# Designing a minibinder for RecX

Target, regulatory protein RecX from Bacteroidota (possibly a single domain): MPKQLTPEKALDRAQWLCSQSEKCISDIKLKLTQWGIEPNEKQRIIDSLIADGFINEDRFAQTYARDKARFSKWGPRKIEIALRAKRINTETIEKALSCIQNIMSSDNLFEILSKKAKTVRYKDVYDLKSKLLRFGVSRGFDYGEVLNATEKIITHK

Starting binder, 76 residues: MSERKKLLVEIVEVFKKYGKTEEAYKKAKKIVKKYLKKEGYDSNDEEFIEQFINLGSNMYKLAEKHGWTIEDLKKR

The site on RecX combined a helical stretch carrying Asp12, Gln15, Trp16, Ser19 and Gln20, loop residues including Ser21, Glu22, Asp52 and Phe54, and a helical stretch from Arg59 to Phe71. The binder met it mostly with helix 3, helped by helices 1 and 4 and nearby loops. All structures and binding effects here were computed, not measured, and may be mistaken.

## Round 1: F48W and H66N

With F48W and H66N introduced, binding was predicted to weaken. Binder Phe48, in helix 3, had only grazed target Arg66 and Asp67, whereas tryptophan lay against target Arg59 and hydrogen-bonded to Gln62. Binder His66 had brushed target Asp12, and asparagine found no steady partner. The binder docked differently, and neither change could be blamed alone. The starting sequence stayed.

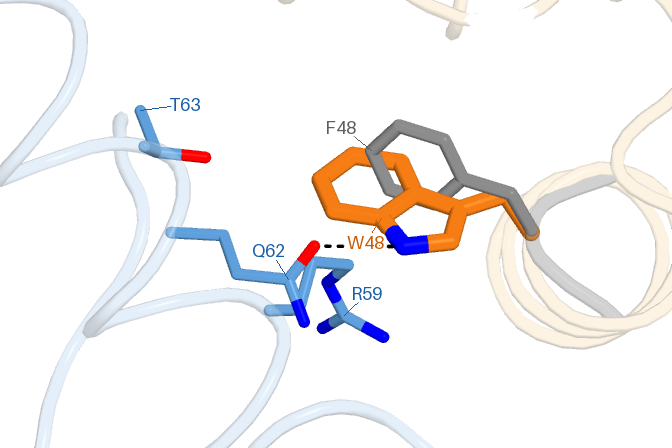
F48W near target Arg59, Gln62 and Thr63, with the old binder overlaid on the new pose, the old side chain gray, the new one orange and target residues blue. Dashes in these pictures mark polar contacts in a single prediction; some don't hold up in repeat predictions, and the text doesn't count them.

## Round 2: L62K

The L62K variant was predicted to be less able to bind. Binder Leu62, in helix 3, had nestled against target Gln15, Trp16 and Phe54. In a different pose, lysine formed a salt bridge with target Asp12 and a hydrogen bond with Gln15, but left both aromatic rings. The polar contacts apparently could not replace that hydrophobic packing, and leucine was kept.

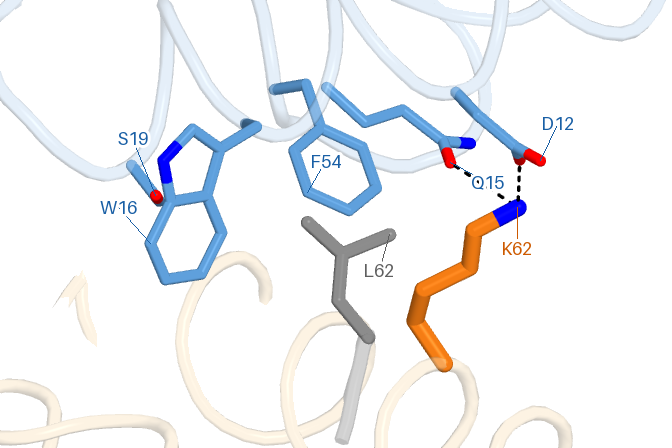
L62K with target Asp12, Gln15, Trp16 and Phe54.

## Round 3: E47M and L73K

The E47M and L73K variant's modelled grip was far looser than before. In helix 3, methionine reached target Gln62, Arg66 and Cys99, where Glu47 had only skimmed Arg66. In helix 4, lysine touched target Trp16 as Leu73 had, but binder Met59 and Trp68 lost that ring, and Leu55 lost target Gln20. A charge may have disrupted the hydrophobic cluster around the ring, though L73K was not isolated. Both changes were dropped.

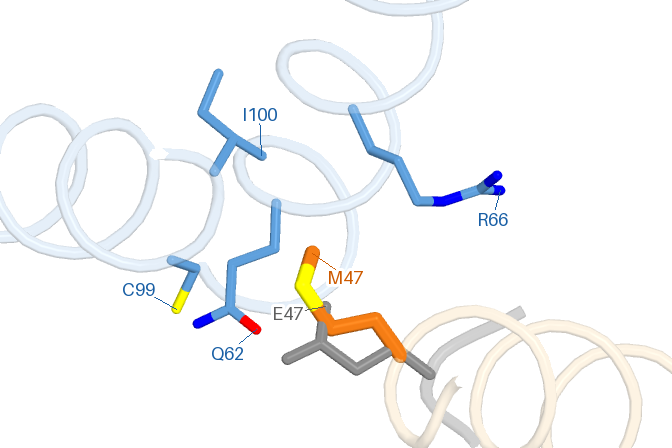
E47M with target Gln62, Arg66 and Cys99.

## Round 4: L55A and R76Q

Introducing L55A and R76Q was expected to weaken binding greatly. Binder Leu55, in helix 3, had rested on target Gln20 and Ser21, while the short alanine scarcely reached Ser19 and Glu22. At the binder's tail, glutamine kept Arg76's contact with target Trp16. Other contacts rearranged, and binder Asp45 lost its salt bridge to target Arg70. Lost bulk at position 55 was a plausible cause, and the pair was discarded.

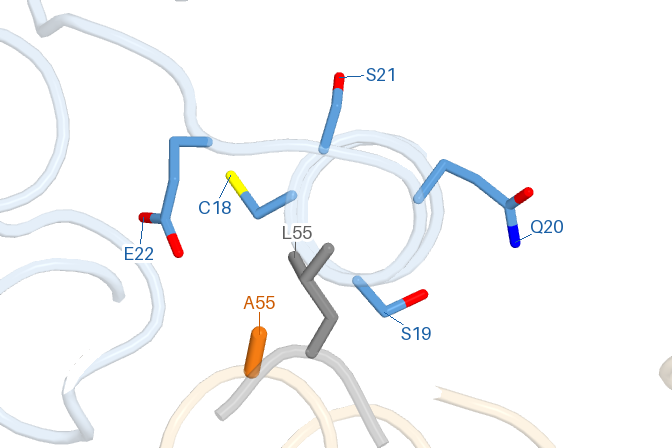
L55A beside target Ser19, Gln20, Ser21 and Glu22.

## Round 5: N58Y

N58Y left the binder far less able to bind in the prediction. Binder Asn58, midway along helix 3, had sat against target Ser19 and Phe54. Tyrosine kept Phe54 but exchanged Ser19 for Asp52, and the binder took up another pose. The ring was probably too large for the space, and the change was not kept.

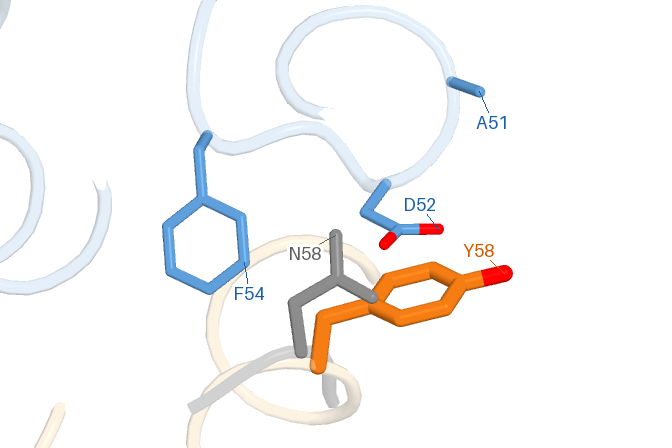
N58Y near target Asp52 and Phe54, with the old binder overlaid on the new pose.

## Round 6: Q51D

The Q51D variant's predicted hold on RecX was looser. Binder Gln51, in helix 3, had touched target Thr63 and hydrogen-bonded to Arg66. Aspartate, shorter and negatively charged, instead hydrogen-bonded to target Asn56 in a different docking arrangement. The new charge may have encouraged that move. The starting sequence remained the best design so far.

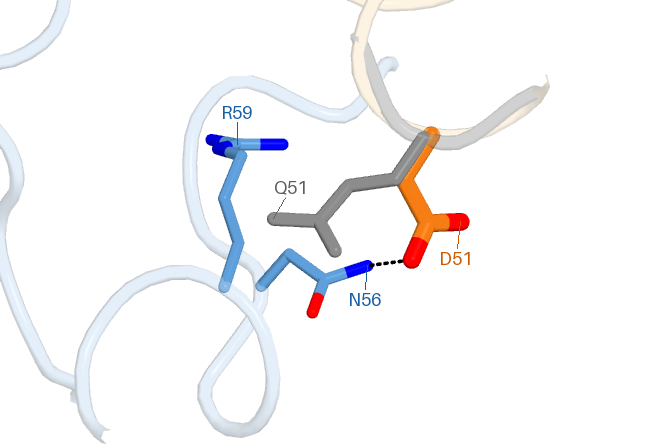
Q51D near target Asn56 and Arg59, with the old binder overlaid on the new pose.

## Round 7: N58L

With N58L in the binder, binding was predicted to improve. Leucine met the same target residues as asparagine, Ser19 and Phe54. The two side chains are similar in size and shape, so the gain probably came from setting a nonpolar surface against the phenylalanine ring without adding much bulk. This variant became the best design so far.

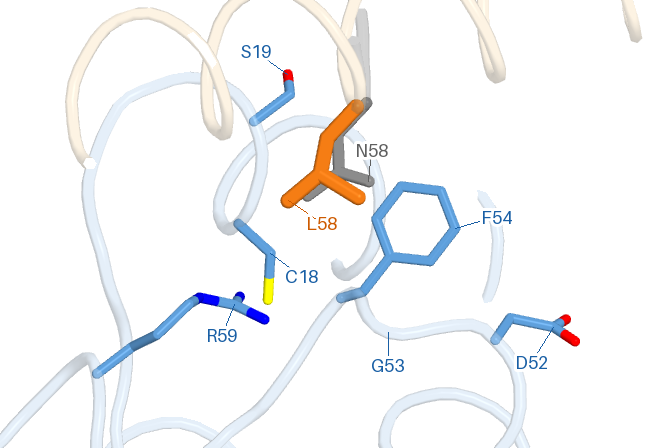
N58L with target Ser19, Phe54 and their neighbors.

## Round 8: R4P

The R4P variant was expected to bind about as well as the best design so far. Binder Arg4, early in helix 1, made only glancing contact with target Gln20 and Ser21, and proline made none that lasted. The position seemed to contribute little, and proline is often tolerated near the start of a helix. Arginine was retained.

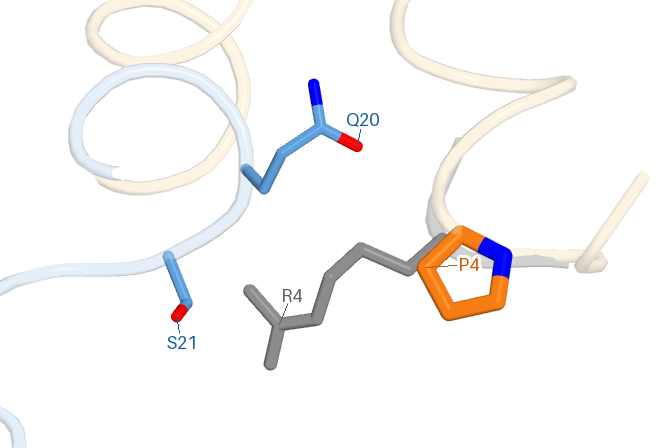
R4P near target Gln20 and Ser21.

## Round 9: E47D and L55E

The computed grip of the E47D and L55E variant was far looser. Binder Glu47 formed a salt bridge with target Arg66 in the best design so far, and aspartate kept only a packing contact. Glutamate at binder position 55 still touched target Ser21, but lost Gln20 and placed a negative charge near Glu22. That repulsion was a likely contributor. The pair was set aside.

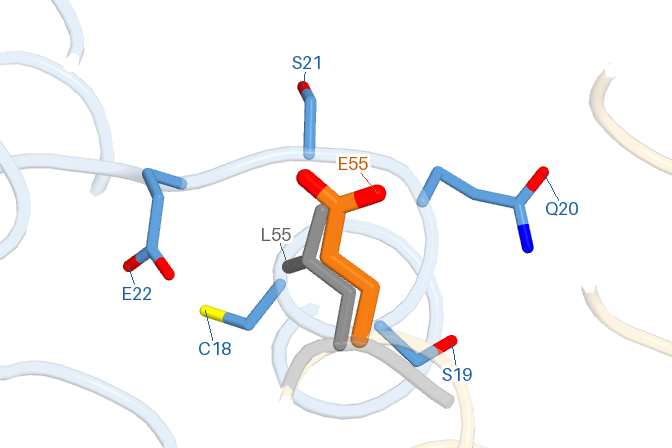
L55E beside target Gln20, Ser21 and Glu22.

## Round 10: Q51S

With Q51S introduced, predicted binding stayed about the same. Binder Gln51 had hydrogen-bonded to target Thr63, while serine only brushed Thr63 and Glu22. Binder Glu47 gained packing against target Arg66. The glutamine's hydrogen bond thus seemed dispensable, suggesting that aspartate's problem in round 6 was more than its shortness. Glutamine stayed.

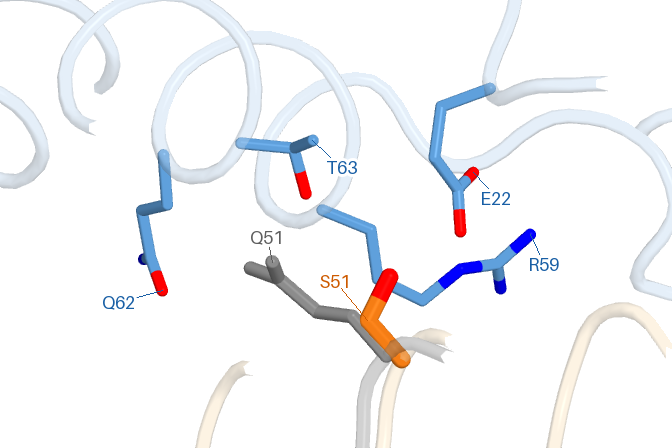
Q51S with target Glu22, Arg59 and Thr63.

## Round 11: L73F

L73F was predicted to leave the binder much less able to bind. Leucine and phenylalanine at this helix 4 position both lay against target Trp16, so the contacts did not explain the drop. The rigid ring may have fitted poorly among the neighboring binder side chains. Leucine was kept.

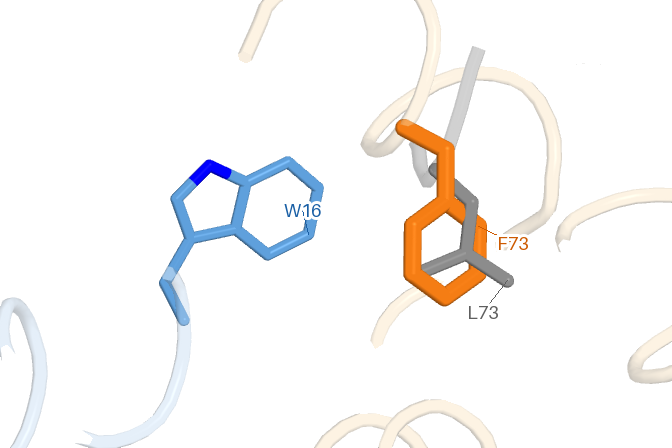
L73F against target Trp16.

## Round 12: L8Q and L73F

The L8Q and L73F variant's modelled hold was looser than that of the best design so far. In helix 1, Leu8 had leaned on target Gln20, and glutamine hydrogen-bonded to that residue's backbone. Binder Phe73 again met target Trp16, while Lys5 lost it and Met59 gained target Ser19. The drop was milder than with L73F alone, hinting that L8Q partly compensated. Neither was adopted.

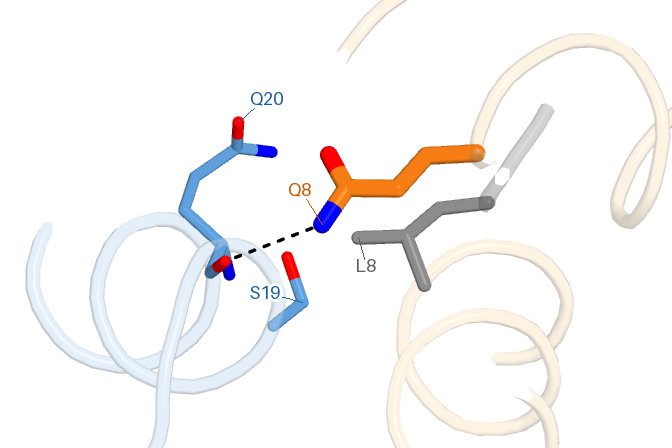
L8Q near target Ser19 and Gln20.

## Round 13: E47D and F48K

Introducing E47D and F48K was predicted to improve binding. Binder Asp47 preserved glutamate's salt bridge with target Arg66 and also lay against that side chain. Binder Phe48 had rested on the same arginine, whereas lysine formed a salt bridge with target Asp67. Adjacent opposite charges on the target now had matching partners, a likely reason for the gain, though neither change was tested alone. The result also pointed toward L55E as the trouble in round 9. Both changes joined N58L in the best design so far.

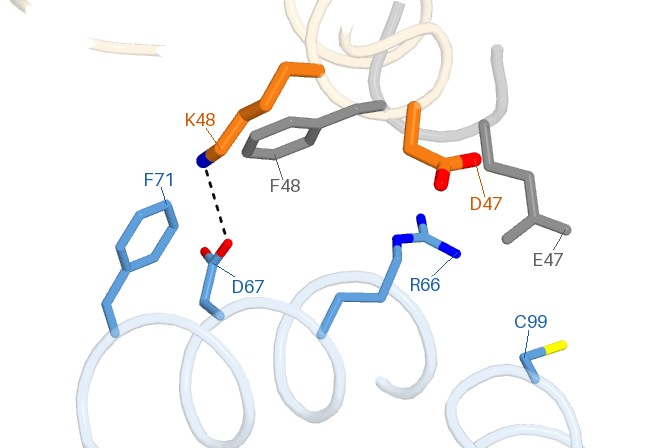
F48K and E47D with target Arg66 and Asp67.

## Round 14: L58W and H66R

The L58W and H66R variant was expected to be far less able to bind. Tryptophan at binder position 58 kept target Ser19 but traded Phe54 for Gly53 and Arg59. Arginine turned binder His66's hydrogen bond with target Asp12 into a salt bridge, but binder Lys65 lost its own bridge to Asp12, and Lys61 lost target Asp52 and Phe54. Crowding and competition for the aspartate may both have mattered. The pair was dropped.

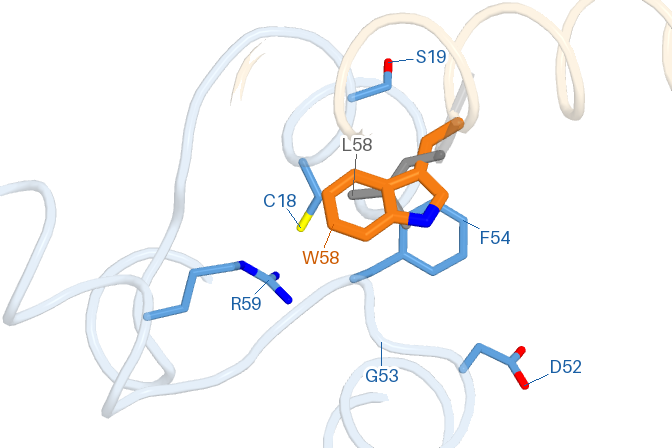
L58W among target Ser19, Gly53, Phe54 and Arg59.

## Round 15: L55I

The L55I variant's predicted grip was looser than before. Isoleucine touched target Ser19, Gln20 and Ser21 just as leucine had, and binder Gln51 and Met59 even gained packing with target Thr63 and Ser19, respectively. The contacts offered no explanation, although branching next to the backbone may suit this helical position less well. Leucine stayed.

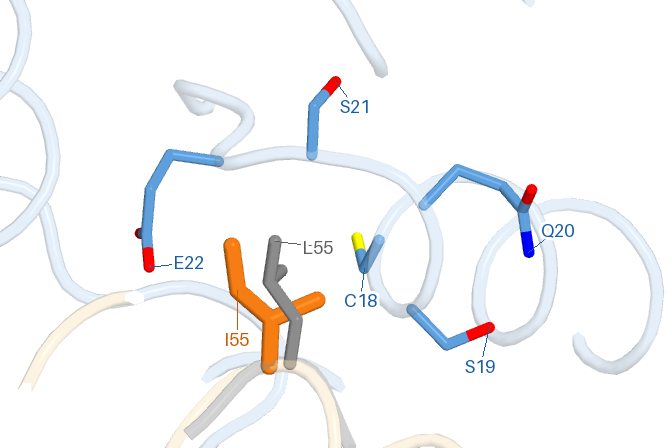
L55I beside target Ser19, Gln20 and Ser21.

## Round 16: K48H and L58Y

With K48H and L58Y introduced, computed binding weakened greatly. Histidine leaned on target Arg66, giving up lysine's salt bridge with Asp67. Tyrosine kept target Phe54 but swapped Ser19 for Gly53. The pose shifted, and binder Asp45 lost its bridge to target Arg70. The result fitted the apparent size limit from round 5, though the lost charge could also have contributed. Neither change was kept.

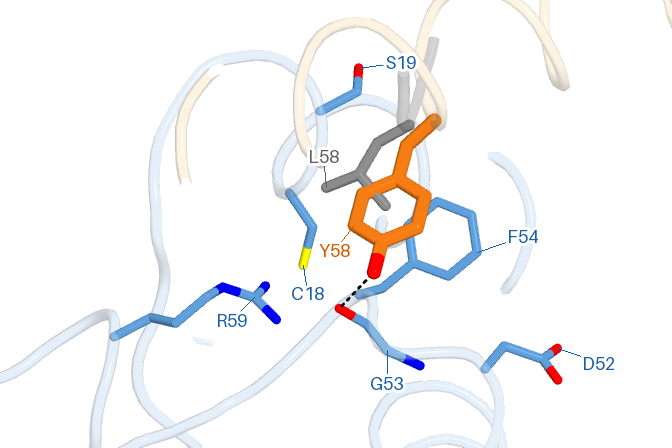
L58Y with target Ser19, Gly53 and Phe54.

## Round 17: R4F and L58K

R4F and L58K left the binder far less able to bind, according to the prediction. Phenylalanine spread across target Ser19 through Glu22, which binder Arg4 had hardly reached. Lysine stayed by target Phe54 but left Ser19 for a salt bridge with Asp52. As the binder shifted, its Lys5, Tyr41 and Asp45 lost target Trp16, Phe71 and Arg70, respectively. The new contacts seemed to come at the expense of the wider fit, and both changes were discarded.

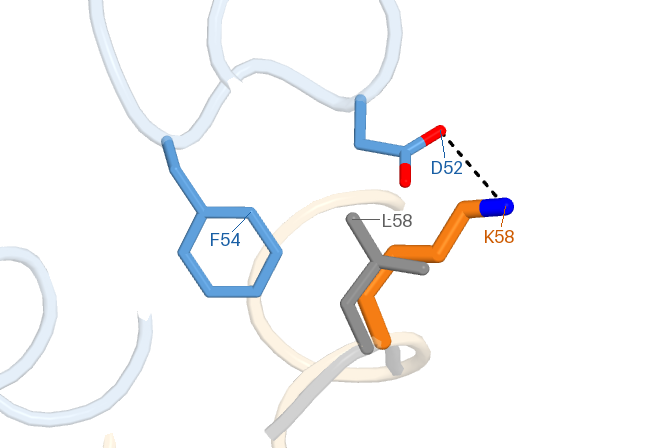
L58K near target Asp52 and Phe54, with the old binder overlaid on the new pose.

## Round 18: Q51F and L58I

The Q51F and L58I variant's expected hold was far looser. Binder Gln51 had lightly touched target Thr63, and Leu58 had rested on target Ser19 and Phe54. The variant could not be placed reliably on RecX, so its contacts were unknown. Either the bulky ring or isoleucine's different branching could have spoiled the fit. The best design so far was unchanged.

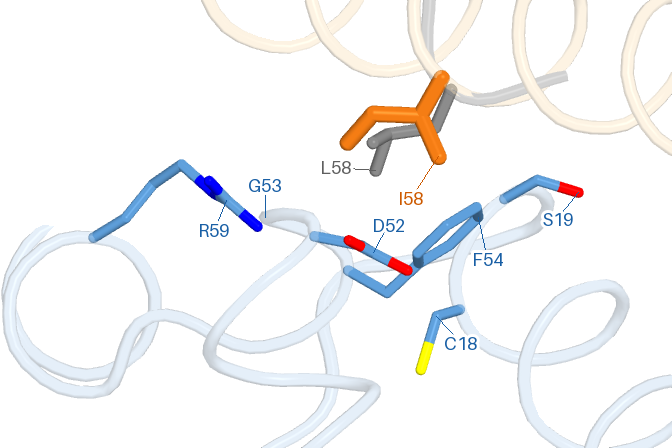
L58I near target Ser19 and Phe54, with the variant overlaid on the earlier design's pose.

## Round 19: L8H and L62W

Introducing L8H and L62W was predicted to weaken binding. Histidine settled against target Gln20, which binder Leu8 now only skirted. Tryptophan kept Leu62's contacts with target Gln15 and Trp16 and added a hydrogen bond to the Asp12 backbone. However, binder Lys5 and Trp68 lost target Trp16, possibly crowded out by the larger ring. The pair was not adopted.

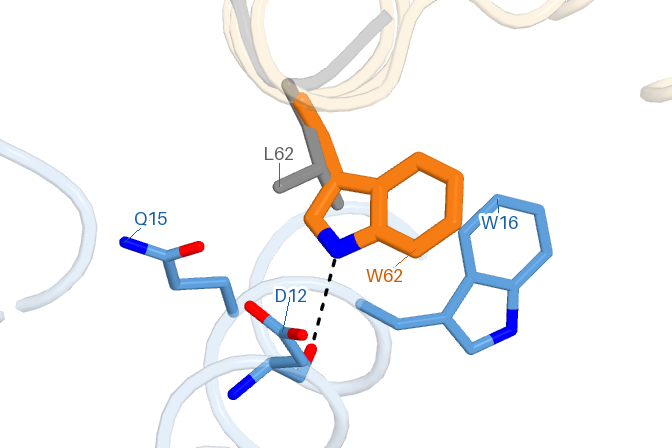
L62W with target Asp12, Gln15 and Trp16.

## The final design

The best design overall came from round 13 and carried E47D, F48K and N58L. It was predicted to bind far better than the starting sequence, with a confidently modelled interface.

Final sequence: MSERKKLLVEIVEVFKKYGKTEEAYKKAKKIVKKYLKKEGYDSNDEDKIEQFINLGSLMYKLAEKHGWTIEDLKKR

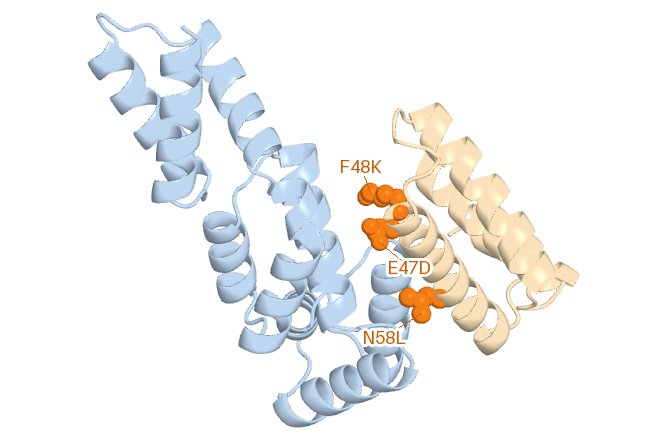
The final complex, with the target pale blue, the binder pale orange and the side chains that differ from the start as orange spheres.

## What RecX wants from a binder

The predictions favored leucines along the binder's contact face: Leu55 against target Ser19 through Ser21, Leu58 against target Ser19 and Phe54, and Leu62 and Leu73 against target Trp16. Binder Lys5, Met59, Trp68 and Arg76 completed the cover around that tryptophan.

They also favored matched charges on either side. Binder Asp45, Asp47 and Lys48 paired with target Arg70, Arg66 and Asp67, respectively, near binder Tyr41 on target Phe71. At the other end, binder Lys65 and His66 engaged target Asp12, and Lys61 hydrogen-bonded to the backbone of target Asp52.

Binder position 4 tolerated proline and position 51 tolerated serine, though not aspartate. The predictions argued against aromatic rings or lysine at binder positions 58, 62 and 73, and against alanine, isoleucine or an acid near target Glu22 at position 55, although several of these were tested only in pairs. New contacts did not improve predicted binding when they came with a displaced pose or a disturbed cluster around target Trp16.